# A nanobody against Protein S100, substitution by substitution

The target is Protein S100 from Passeriformes: MPTETERCIESLLAVFQRYAGREGSSVTLSKREFRAFMDTELAAFTKNQKDPGVVDRMMKKLDMNSDGQLDFQEFLNLIGGIAVACHDSLILKSPNP

The starting binder is a nanobody (VHH) of 124 residues: QVQLQESGGGLVQAGGSLRLSCATSTHIDDLNYVAWFRQAPGKEREFVAVLIILFNSTDYANSVKNRFTISRDNAKNTVYLQMNSLKPEDTAVYYCAAESGFGHYIRPESWSNWGQGTQVTVSS

Predicted complex (target, then binder):
Amino acid sequence: MPTETERCIESLLAVFQRYAGREGSSVTLSKREFRAFMDTELAAFTKNQKDPGVVDRMMKKLDMNSDGQLDFQEFLNLIGGIAVACHDSLILKSPNP
Amino acid sequence: QVQLQESGGGLVQAGGSLRLSCATSTHIDDLNYVAWFRQAPGKEREFVAVLIILFNSTDYANSVKNRFTISRDNAKNTVYLQMNSLKPEDTAVYYCAAESGFGHYIRPESWSNWGQGTQVTVSS
């Protein structure tokens, strides 16, 4: 039986593959696929962002080889950054002993 | 490398207000975080406030929440810290910091780009 951590990894892979399989390469996300992912799976984090260029700038920062596609490692860099930001926000809300 | 320049520090009476400015050499939308830290004499540099560019959101240390507001003006490449209801314990050198990568934002050690600092002194 997979551990909780293994299930988290499997879930991240499944989400990536759901969006990457829509057009073109099934092993990378196009800009259109990435925007769909952001709007659907990260809606709570993006709900206050009104700038239509934010997805383009985010993709440019994540796209390490500048091919206009995001591979799974680049996708995980975003997820890791969000997880770290969430952890810092939690620390700021914690009372000091 | 991002160059940062703080201004707007000074002497103010308790209960007063100040507005700090941080001019950046880079367009603010090209950064992930812009933050204010402060350091009182004999103490470690501590987190004050952050602007999280990617999500257009902010976060604050509990000691300044509801008194301080971080904001930006993209046309001027400038981030502001509006400090209201100032207390003597807010006396410190205030530093602007910027980061273009993802990572922790409350730890001073995680930041690679710092301004020179501006002194804020709050008298009783």
């Amino acid at each position: 039986m997979p551990t909780e951590t293994e299930r988290c990894i499997e879930s991240l892979l499944a989400v990536f593959q759901r969006y990457a399989g829509r057009e073109g390469s099934s092993v990378t996300l196009s800009k259109r696929e990435f925007r769909a992912f952001m709007d659907t799976e990260l809606a709570a984090f993006t709900k206050n962002q009104k700038d239509p260029g934010v997805v383009d700038r985010m993709m440019k920062k994540l796209d390490m080889n500048s091919d206009g596609q995001l591979d799974f490692q680049e996708f995980l860099n975003l997820i890791g950054g969000i997880a770290v930001a969430c952890h810092d926000s939690l620390i700021l809300k914690s009372p000091n002993p | 490398q991002v160059q940062l320049q703080e201004s707007g520090g000074g002497l103010v009476q308790a209960g007063g207000s100040l507005r700090l400015s941080c001019a950046t050499s880079t367009h603010i939308d090209d950064l992930n975080y812009v933050a204010w830290f402060r350091q009182a004499p004999g103490k470690e540099r501590e987190f004050v406030a952050v602007l999280i560019i990617l999500f257009n959101s902010t976060d604050y240390a509990n000691s300044v929440k509801n008194r301080f507001t971080i904001s930006r003006d993209n046309a001027k490449n400038t981030v502001y810290l509006q400090m209201n209801s100032l207390k003597p314990e807010d006396t410190a050198v205030y530093y602007c910091a910027a980061e273009s990568g993802f990572g922790h934002y409350i730890r001073p050690e995680s930041w690679s780009n710092w301004g020179q600092g501006t002194q804020v002194t709050v008298s009783s």

The site is mostly helical. The target offers nonpolar side chains such as Phe45, Met58, Ile82 and Leu92, charged ones such as Arg57, Lys61 and Asp88, and a loop carrying Asn48, Gln49 and Asp51. The nanobody meets these with its three binding loops, CDR1 to CDR3, and a little of its framework. All structures and outcomes here are computational predictions, untested by experiment.

Each round makes substitutions in the template, meaning the best binder so far. Residues are numbered sequentially along each chain, not by an antibody scheme.

## Round 1

With arginine in place of Ile52 and isoleucine in place of Phe55, both in CDR2, the binder is predicted to be far weaker than the template. Phe55 rests against target Phe45, Thr46 and Ile82, while Ile52 has no lasting contact. The variant cannot be placed reliably on the target. Losing an aromatic ring and adding a bulky charge are both plausible causes.

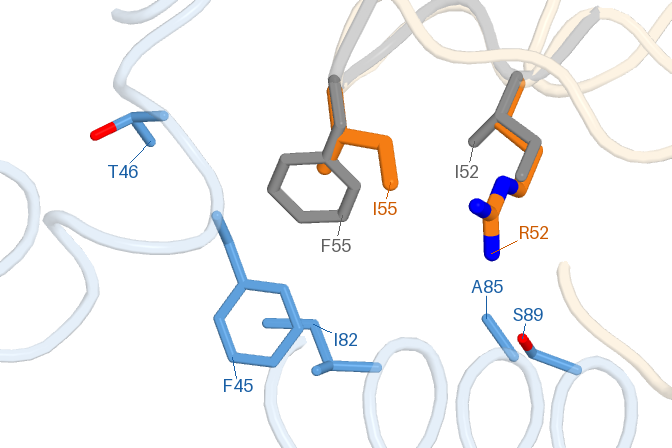
Isoleucine in place of Phe55 and arginine in place of Ile52, overlaid on the template's pose near target Phe45, Thr46 and Ile82, with old side chains gray, new ones orange and target residues blue. Each close-up shows one of several predicted models, with close polar atoms joined by dashes; a bond that most other predictions lack is treated as absent in the text.

## Round 2

Glutamate in place of Asp29 (CDR1) and alanine in place of Ile106 (CDR3) give a modelled hold far looser than the template's. Asp29 lies against target Arg57. Ile106 packs against target Asp88, Ile91 and Leu92 and makes a backbone hydrogen bond to Asp88. No dependable pose emerges, but alanine would cover much less of that surface, which may explain the loss.

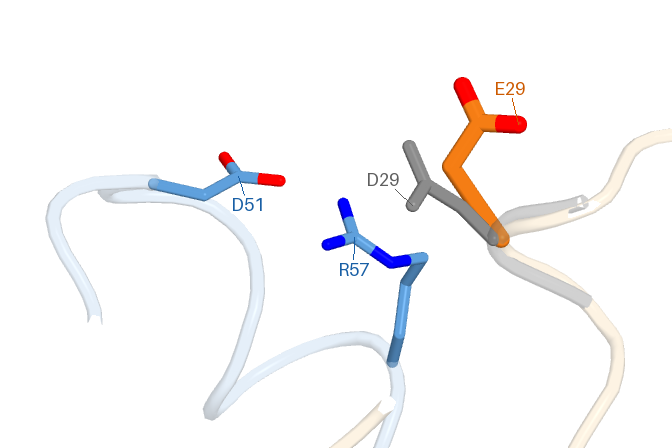
Glutamate in place of Asp29, overlaid on the template's pose beside target Asp51 and Arg57.

## Round 3

In the mutant with serine in place of Asp29 and leucine in place of Gly103, predicted binding is diminished. Gly103, in CDR3, only grazes target Val84, and the variant's position is uncertain. Leucine may crowd this spot or restrict the loop's backbone, and serine gives up a negative charge beside target Arg57.

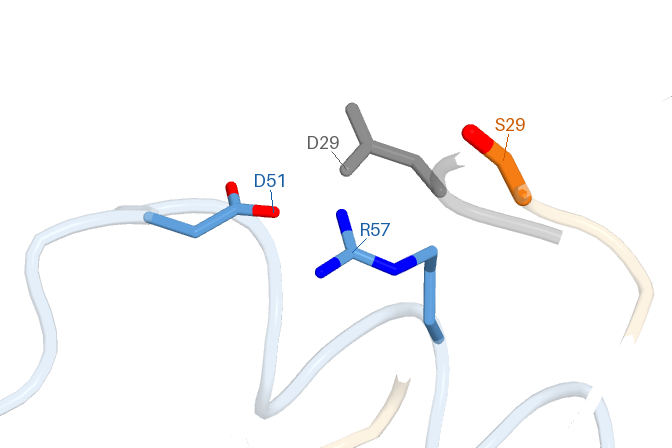
Serine in place of Asp29, with target Asp51 and Arg57.

## Round 4

Lysine in place of Ser57 (CDR2) and alanine in place of Pro108 (CDR3) are expected to make a far looser binder than the template. Neither original residue touches the target steadily and the variant has no reliable pose, so contacts do not explain the result. Proline restrains a backbone, and perhaps it helps shape CDR3.

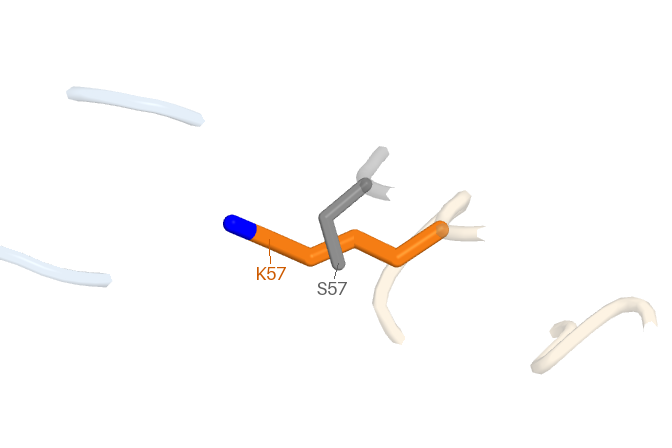
Lysine in place of Ser57, with no target residue near enough to draw.

## Round 5

The variant with glutamine in place of Asp29 and tryptophan in place of His104 is, all told, computed to bind far more weakly. His104, in CDR3, sits against target Val84 and Asp88 and hydrogen bonds to the latter. The larger tryptophan may be unable to reproduce that fit, though with no trustworthy pose and a second substitution this remains an inference.

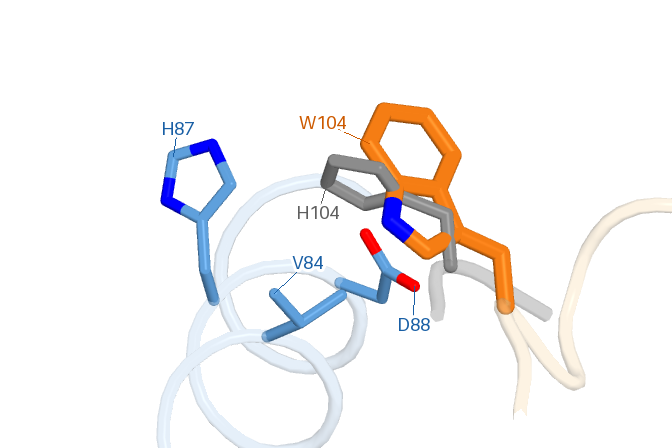
Tryptophan in place of His104, with target Val84, His87 and Asp88.

## Round 6

Applied to the template, aspartate in place of Ile53 (CDR2) and lysine in place of Tyr105 (CDR3) are predicted to be highly detrimental to binding. Ile53 just brushes target Gln49, while Tyr105 lies on target Ala85 and Asp88, with a backbone hydrogen bond to Asp88. The variant finds no convincing placement. Lysine could in principle pair with that aspartate, but it lacks the ring's broad packing face.

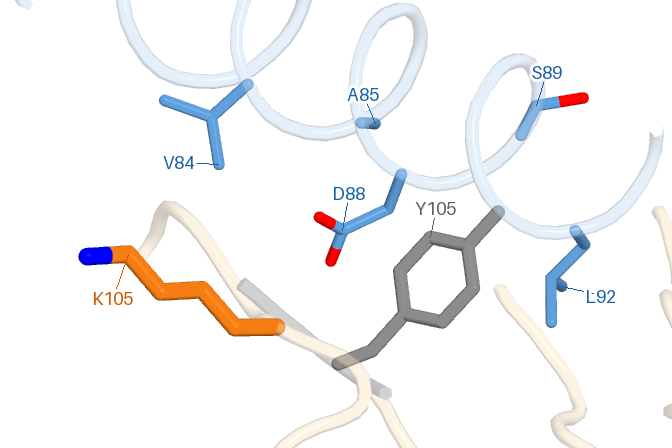
Lysine in place of Tyr105, overlaid on the template's pose near target Ala85, Asp88 and Ser89.

## Round 7

With valine in place of Ile53 and aspartate in place of Gly101, the binder is predicted to be stronger than the template. Val53 makes a backbone hydrogen bond to target Gln49, so the smaller side chain may let CDR2 settle closer. Asp101, in CDR3, has no steady contact, like the glycine before it, and binder Phe102 loses its packing with target Leu62. Neither substitution can be credited alone, and both enter the new template.

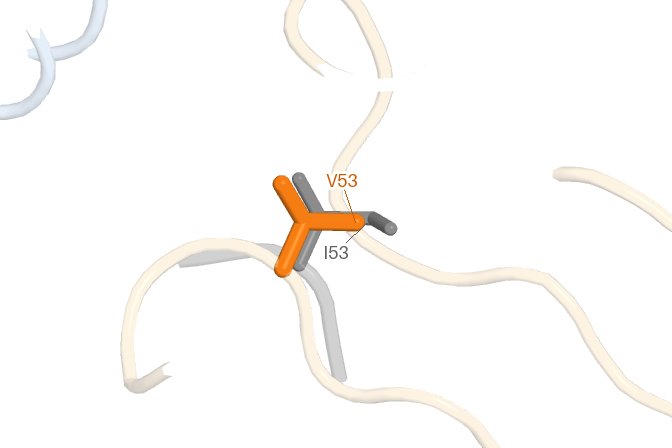
Valine in place of Ile53, with no target residue close enough to be shown.

## Round 8

Arginine in place of Ile52 and isoleucine in place of Phe55 return, and against the new template their predicted hold is far looser. Again Phe55's ring is removed from target Phe45, Thr46 and Ile82, and again no clear pose results. The substitutions from round 7 do not rescue this pair.

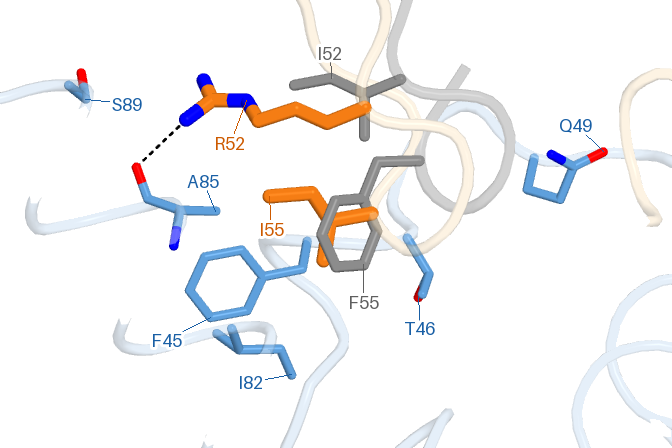
Isoleucine in place of Phe55 and arginine in place of Ile52, with target Phe45, Thr46, Gln49 and Ile82.

## Round 9

In the mutant with lysine in place of Leu54 and isoleucine in place of Gly103, computed binding is greatly diminished. Leu54, in CDR2, nestles among target Met38, Val54 and Met58, a nonpolar setting where a charge would probably be costly. Gly103 lightly touches target Val84 and Ala85, where there may be little room for more. The variant's pose is too uncertain to separate these explanations.

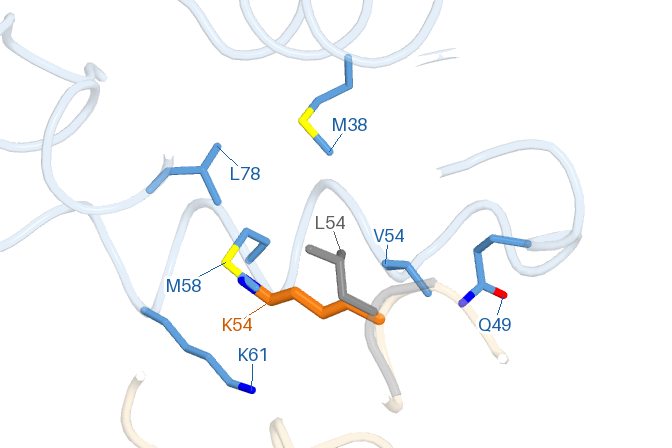
Lysine in place of Leu54, overlaid on the template's pose near target Met38, Val54 and Met58.

## Round 10

Glutamate in place of Asn32 (CDR1) and leucine in place of His104 are expected to make the binder far looser. In the template, Asn32 hydrogen bonds to target Lys61 and His104 to target Asp88. Glutamate might suit a neighbouring lysine, but a leucine side chain cannot hydrogen bond at all. No reliable complex shows which change matters more.

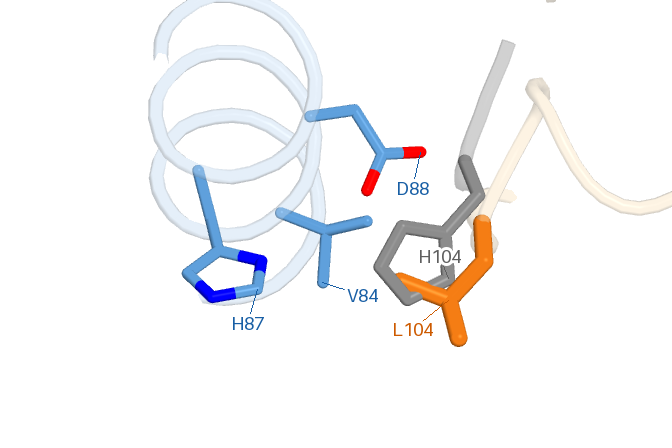
Leucine in place of His104, with target Val84, His87 and Asp88.

## Round 11

The variant with threonine in place of Asp29 and leucine in place of Asp59 is, overall, predicted to bind about as well as the template. Thr29 keeps the packing and backbone hydrogen bond with target Arg57 and removes a like charge near target Asp51. In CDR2, Leu59 gives up a hydrogen bond to target Ser89 and packing with target Leu92, and only skims both. The effects may cancel, or each may be small. The template stays.

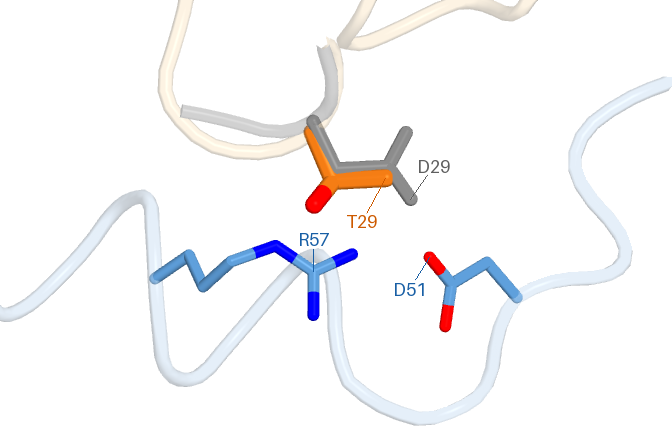
Threonine in place of Asp29, with target Asp51 and Arg57.

## Round 12

Valine in place of Phe55, together with leucine in place of Asp59, is predicted to be very detrimental to binding, and no secure pose remains. Since Leu59 is tolerated alongside Thr29 in round 11, suspicion falls on Val55. It is probably too small to span target Phe45, Thr46 and Ile82 as the ring does.

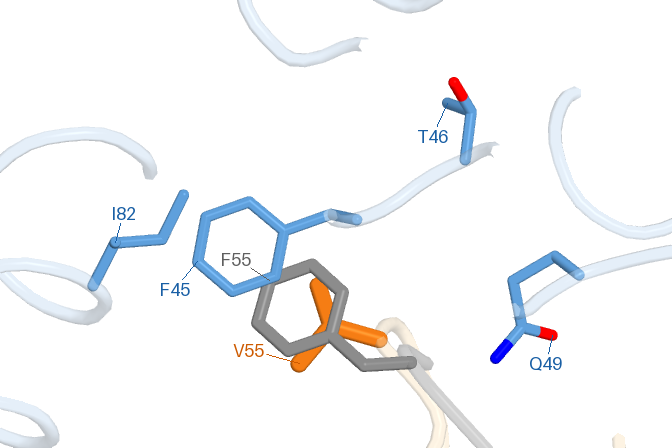
Valine in place of Phe55, with target Phe45, Thr46, Gln49 and Ile82.

## Round 13

With phenylalanine in place of Asn32 and isoleucine in place of Phe55, the binder is modelled as weaker than the template. Phe32 trades a hydrogen bond to target Lys61 for packing. Ile55 still reaches target Phe45 but loses Thr46 and Ile82. Nearby, binder Val53 and Asn56 lose their hydrogen bonds to target Gln49 and Asn48, suggesting that the ring at 55 helps seat the whole loop. The milder loss than in rounds 1 and 8 hints that Arg52 adds harm there.

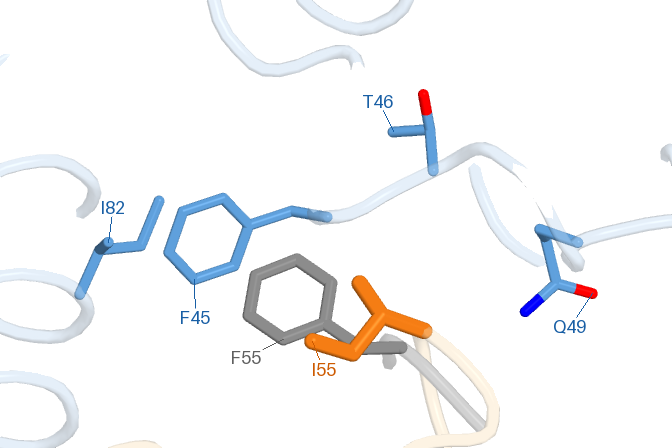
Isoleucine in place of Phe55, with target Phe45, Thr46, Gln49 and Ile82.

## Round 14

Phenylalanine in place of Leu54 and leucine in place of Asp59 give a looser predicted hold than the template's. Phe54 keeps target Met58 and the backbone hydrogen bond to Gln49, but no longer packs with Met38 or Val54, so the flat ring may fit less well than leucine. Leu59 lies against target Leu92 without the bond to Ser89. Binder Phe102 trades target Gly81 for Leu62, and binder Tyr105 gains a hydrogen bond to the backbone of target Ala85, evidently too little to compensate.

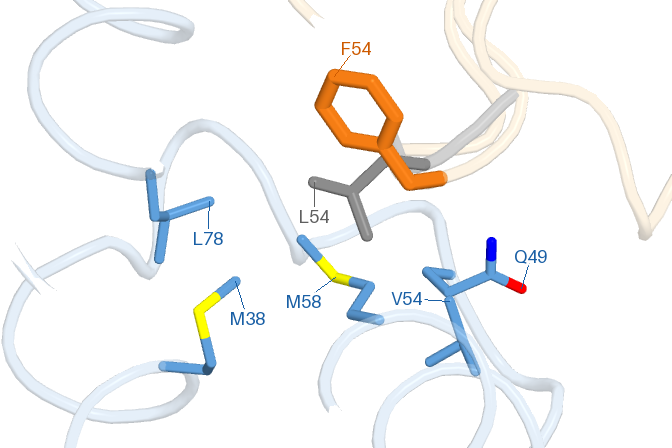
Phenylalanine in place of Leu54, with target Met38, Gln49, Val54 and Met58.

## Round 15

In the mutant with tyrosine in place of Asp29 and leucine in place of Phe102, predicted binding is enhanced. Tyr29 keeps the contacts with target Arg57 and brings no negative charge near target Asp51. Leu102, in CDR3, touches target Met58, Leu78 and Gly81 just as phenylalanine does, while binder Asn32 loses its bond to target Lys61. Less repulsion or an easier fit could be responsible, but the contacts do not decide. Both substitutions join the template.

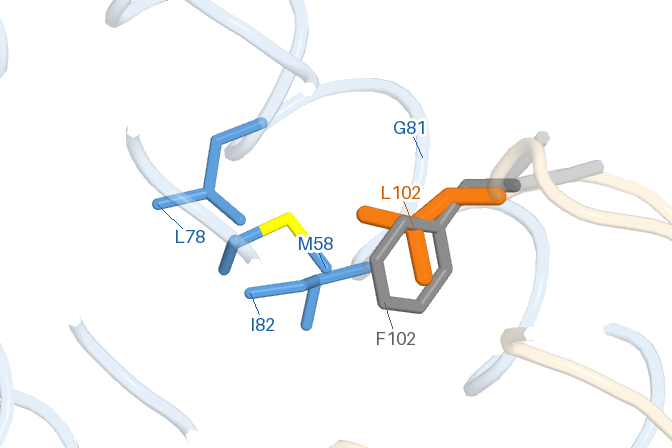
Leucine in place of Phe102, with target Met58, Leu78, Gly81 and Ile82.

## Round 16

Aspartate in place of Tyr29 and tyrosine in place of Trp111 are expected to make a tighter binder than the template, and both are kept. The restored Asp29 is again near target Asp51, but now forms a salt bridge with target Arg57 and packs against Val54. Binder Asp30 also pairs with that arginine, and binder Asn32 meets target Met58, while binder Leu31 loses its backbone bond to target Lys61. Position 111, in CDR3, has no steady contact before or after, so any effect is presumably indirect. The salt bridges may outweigh the repulsion, though neither substitution is tested alone.

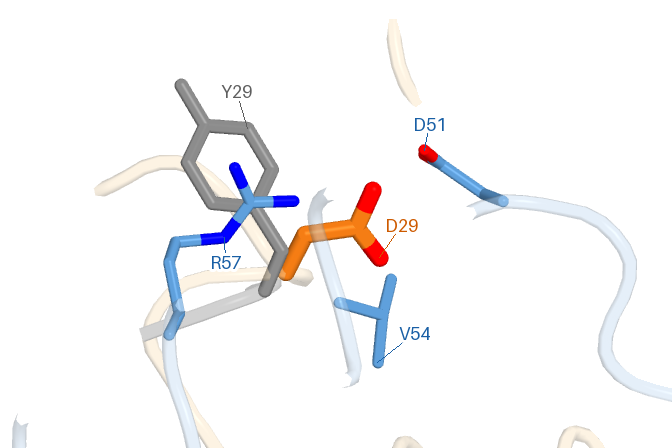
Aspartate in place of Tyr29, with target Asp51, Val54 and Arg57.

## The resulting design

The best design overall comes from round 16: QVQLQESGGGLVQAGGSLRLSCATSTHIDDLNYVAWFRQAPGKEREFVAVLIVLFNSTDYANSVKNRFTISRDNAKNTVYLQMNSLKPEDTAVYYCAAESDLGHYIRPESYSNWGQGTQVTVSS

It differs from the start by Val53, Asp101, Leu102 and Tyr111. It is predicted to bind far better, with a confidently modelled interface.

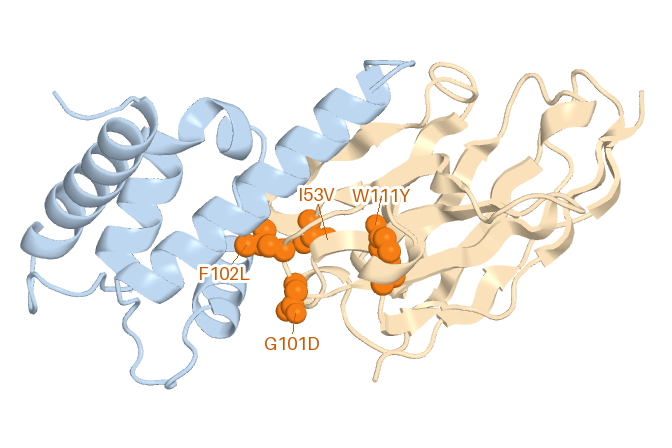
The whole final complex, with the target pale blue, the binder pale orange and side chains that differ from the start as orange spheres.

## What this target wants from a binder

Because substitutions come in pairs, preferences at single positions are inferences. In CDR2, the predictions favor leucine at 54 against target Met38 and Met58, and phenylalanine at 55 across target Phe45, Thr46 and Ile82. Binder Val53 and Asn56 flank them with hydrogen bonds to the target's loop.

In CDR3, they favor a nonpolar residue such as leucine at 102 and glycine at 103. Binder His104, Tyr105 and Ile106 then combine hydrogen bonds to target Asp88 with packing along its helix. Position 29 in CDR1 accepts several side chains, although the best design pairs aspartates at 29 and 30 with target Arg57.

The predictions argue against shrinking 55 or 106, putting a charge or a ring at 54, enlarging 103, and replacing His104 or Tyr105. Even positions without steady contacts, such as 52, 57 and 108, should not be assumed free to change.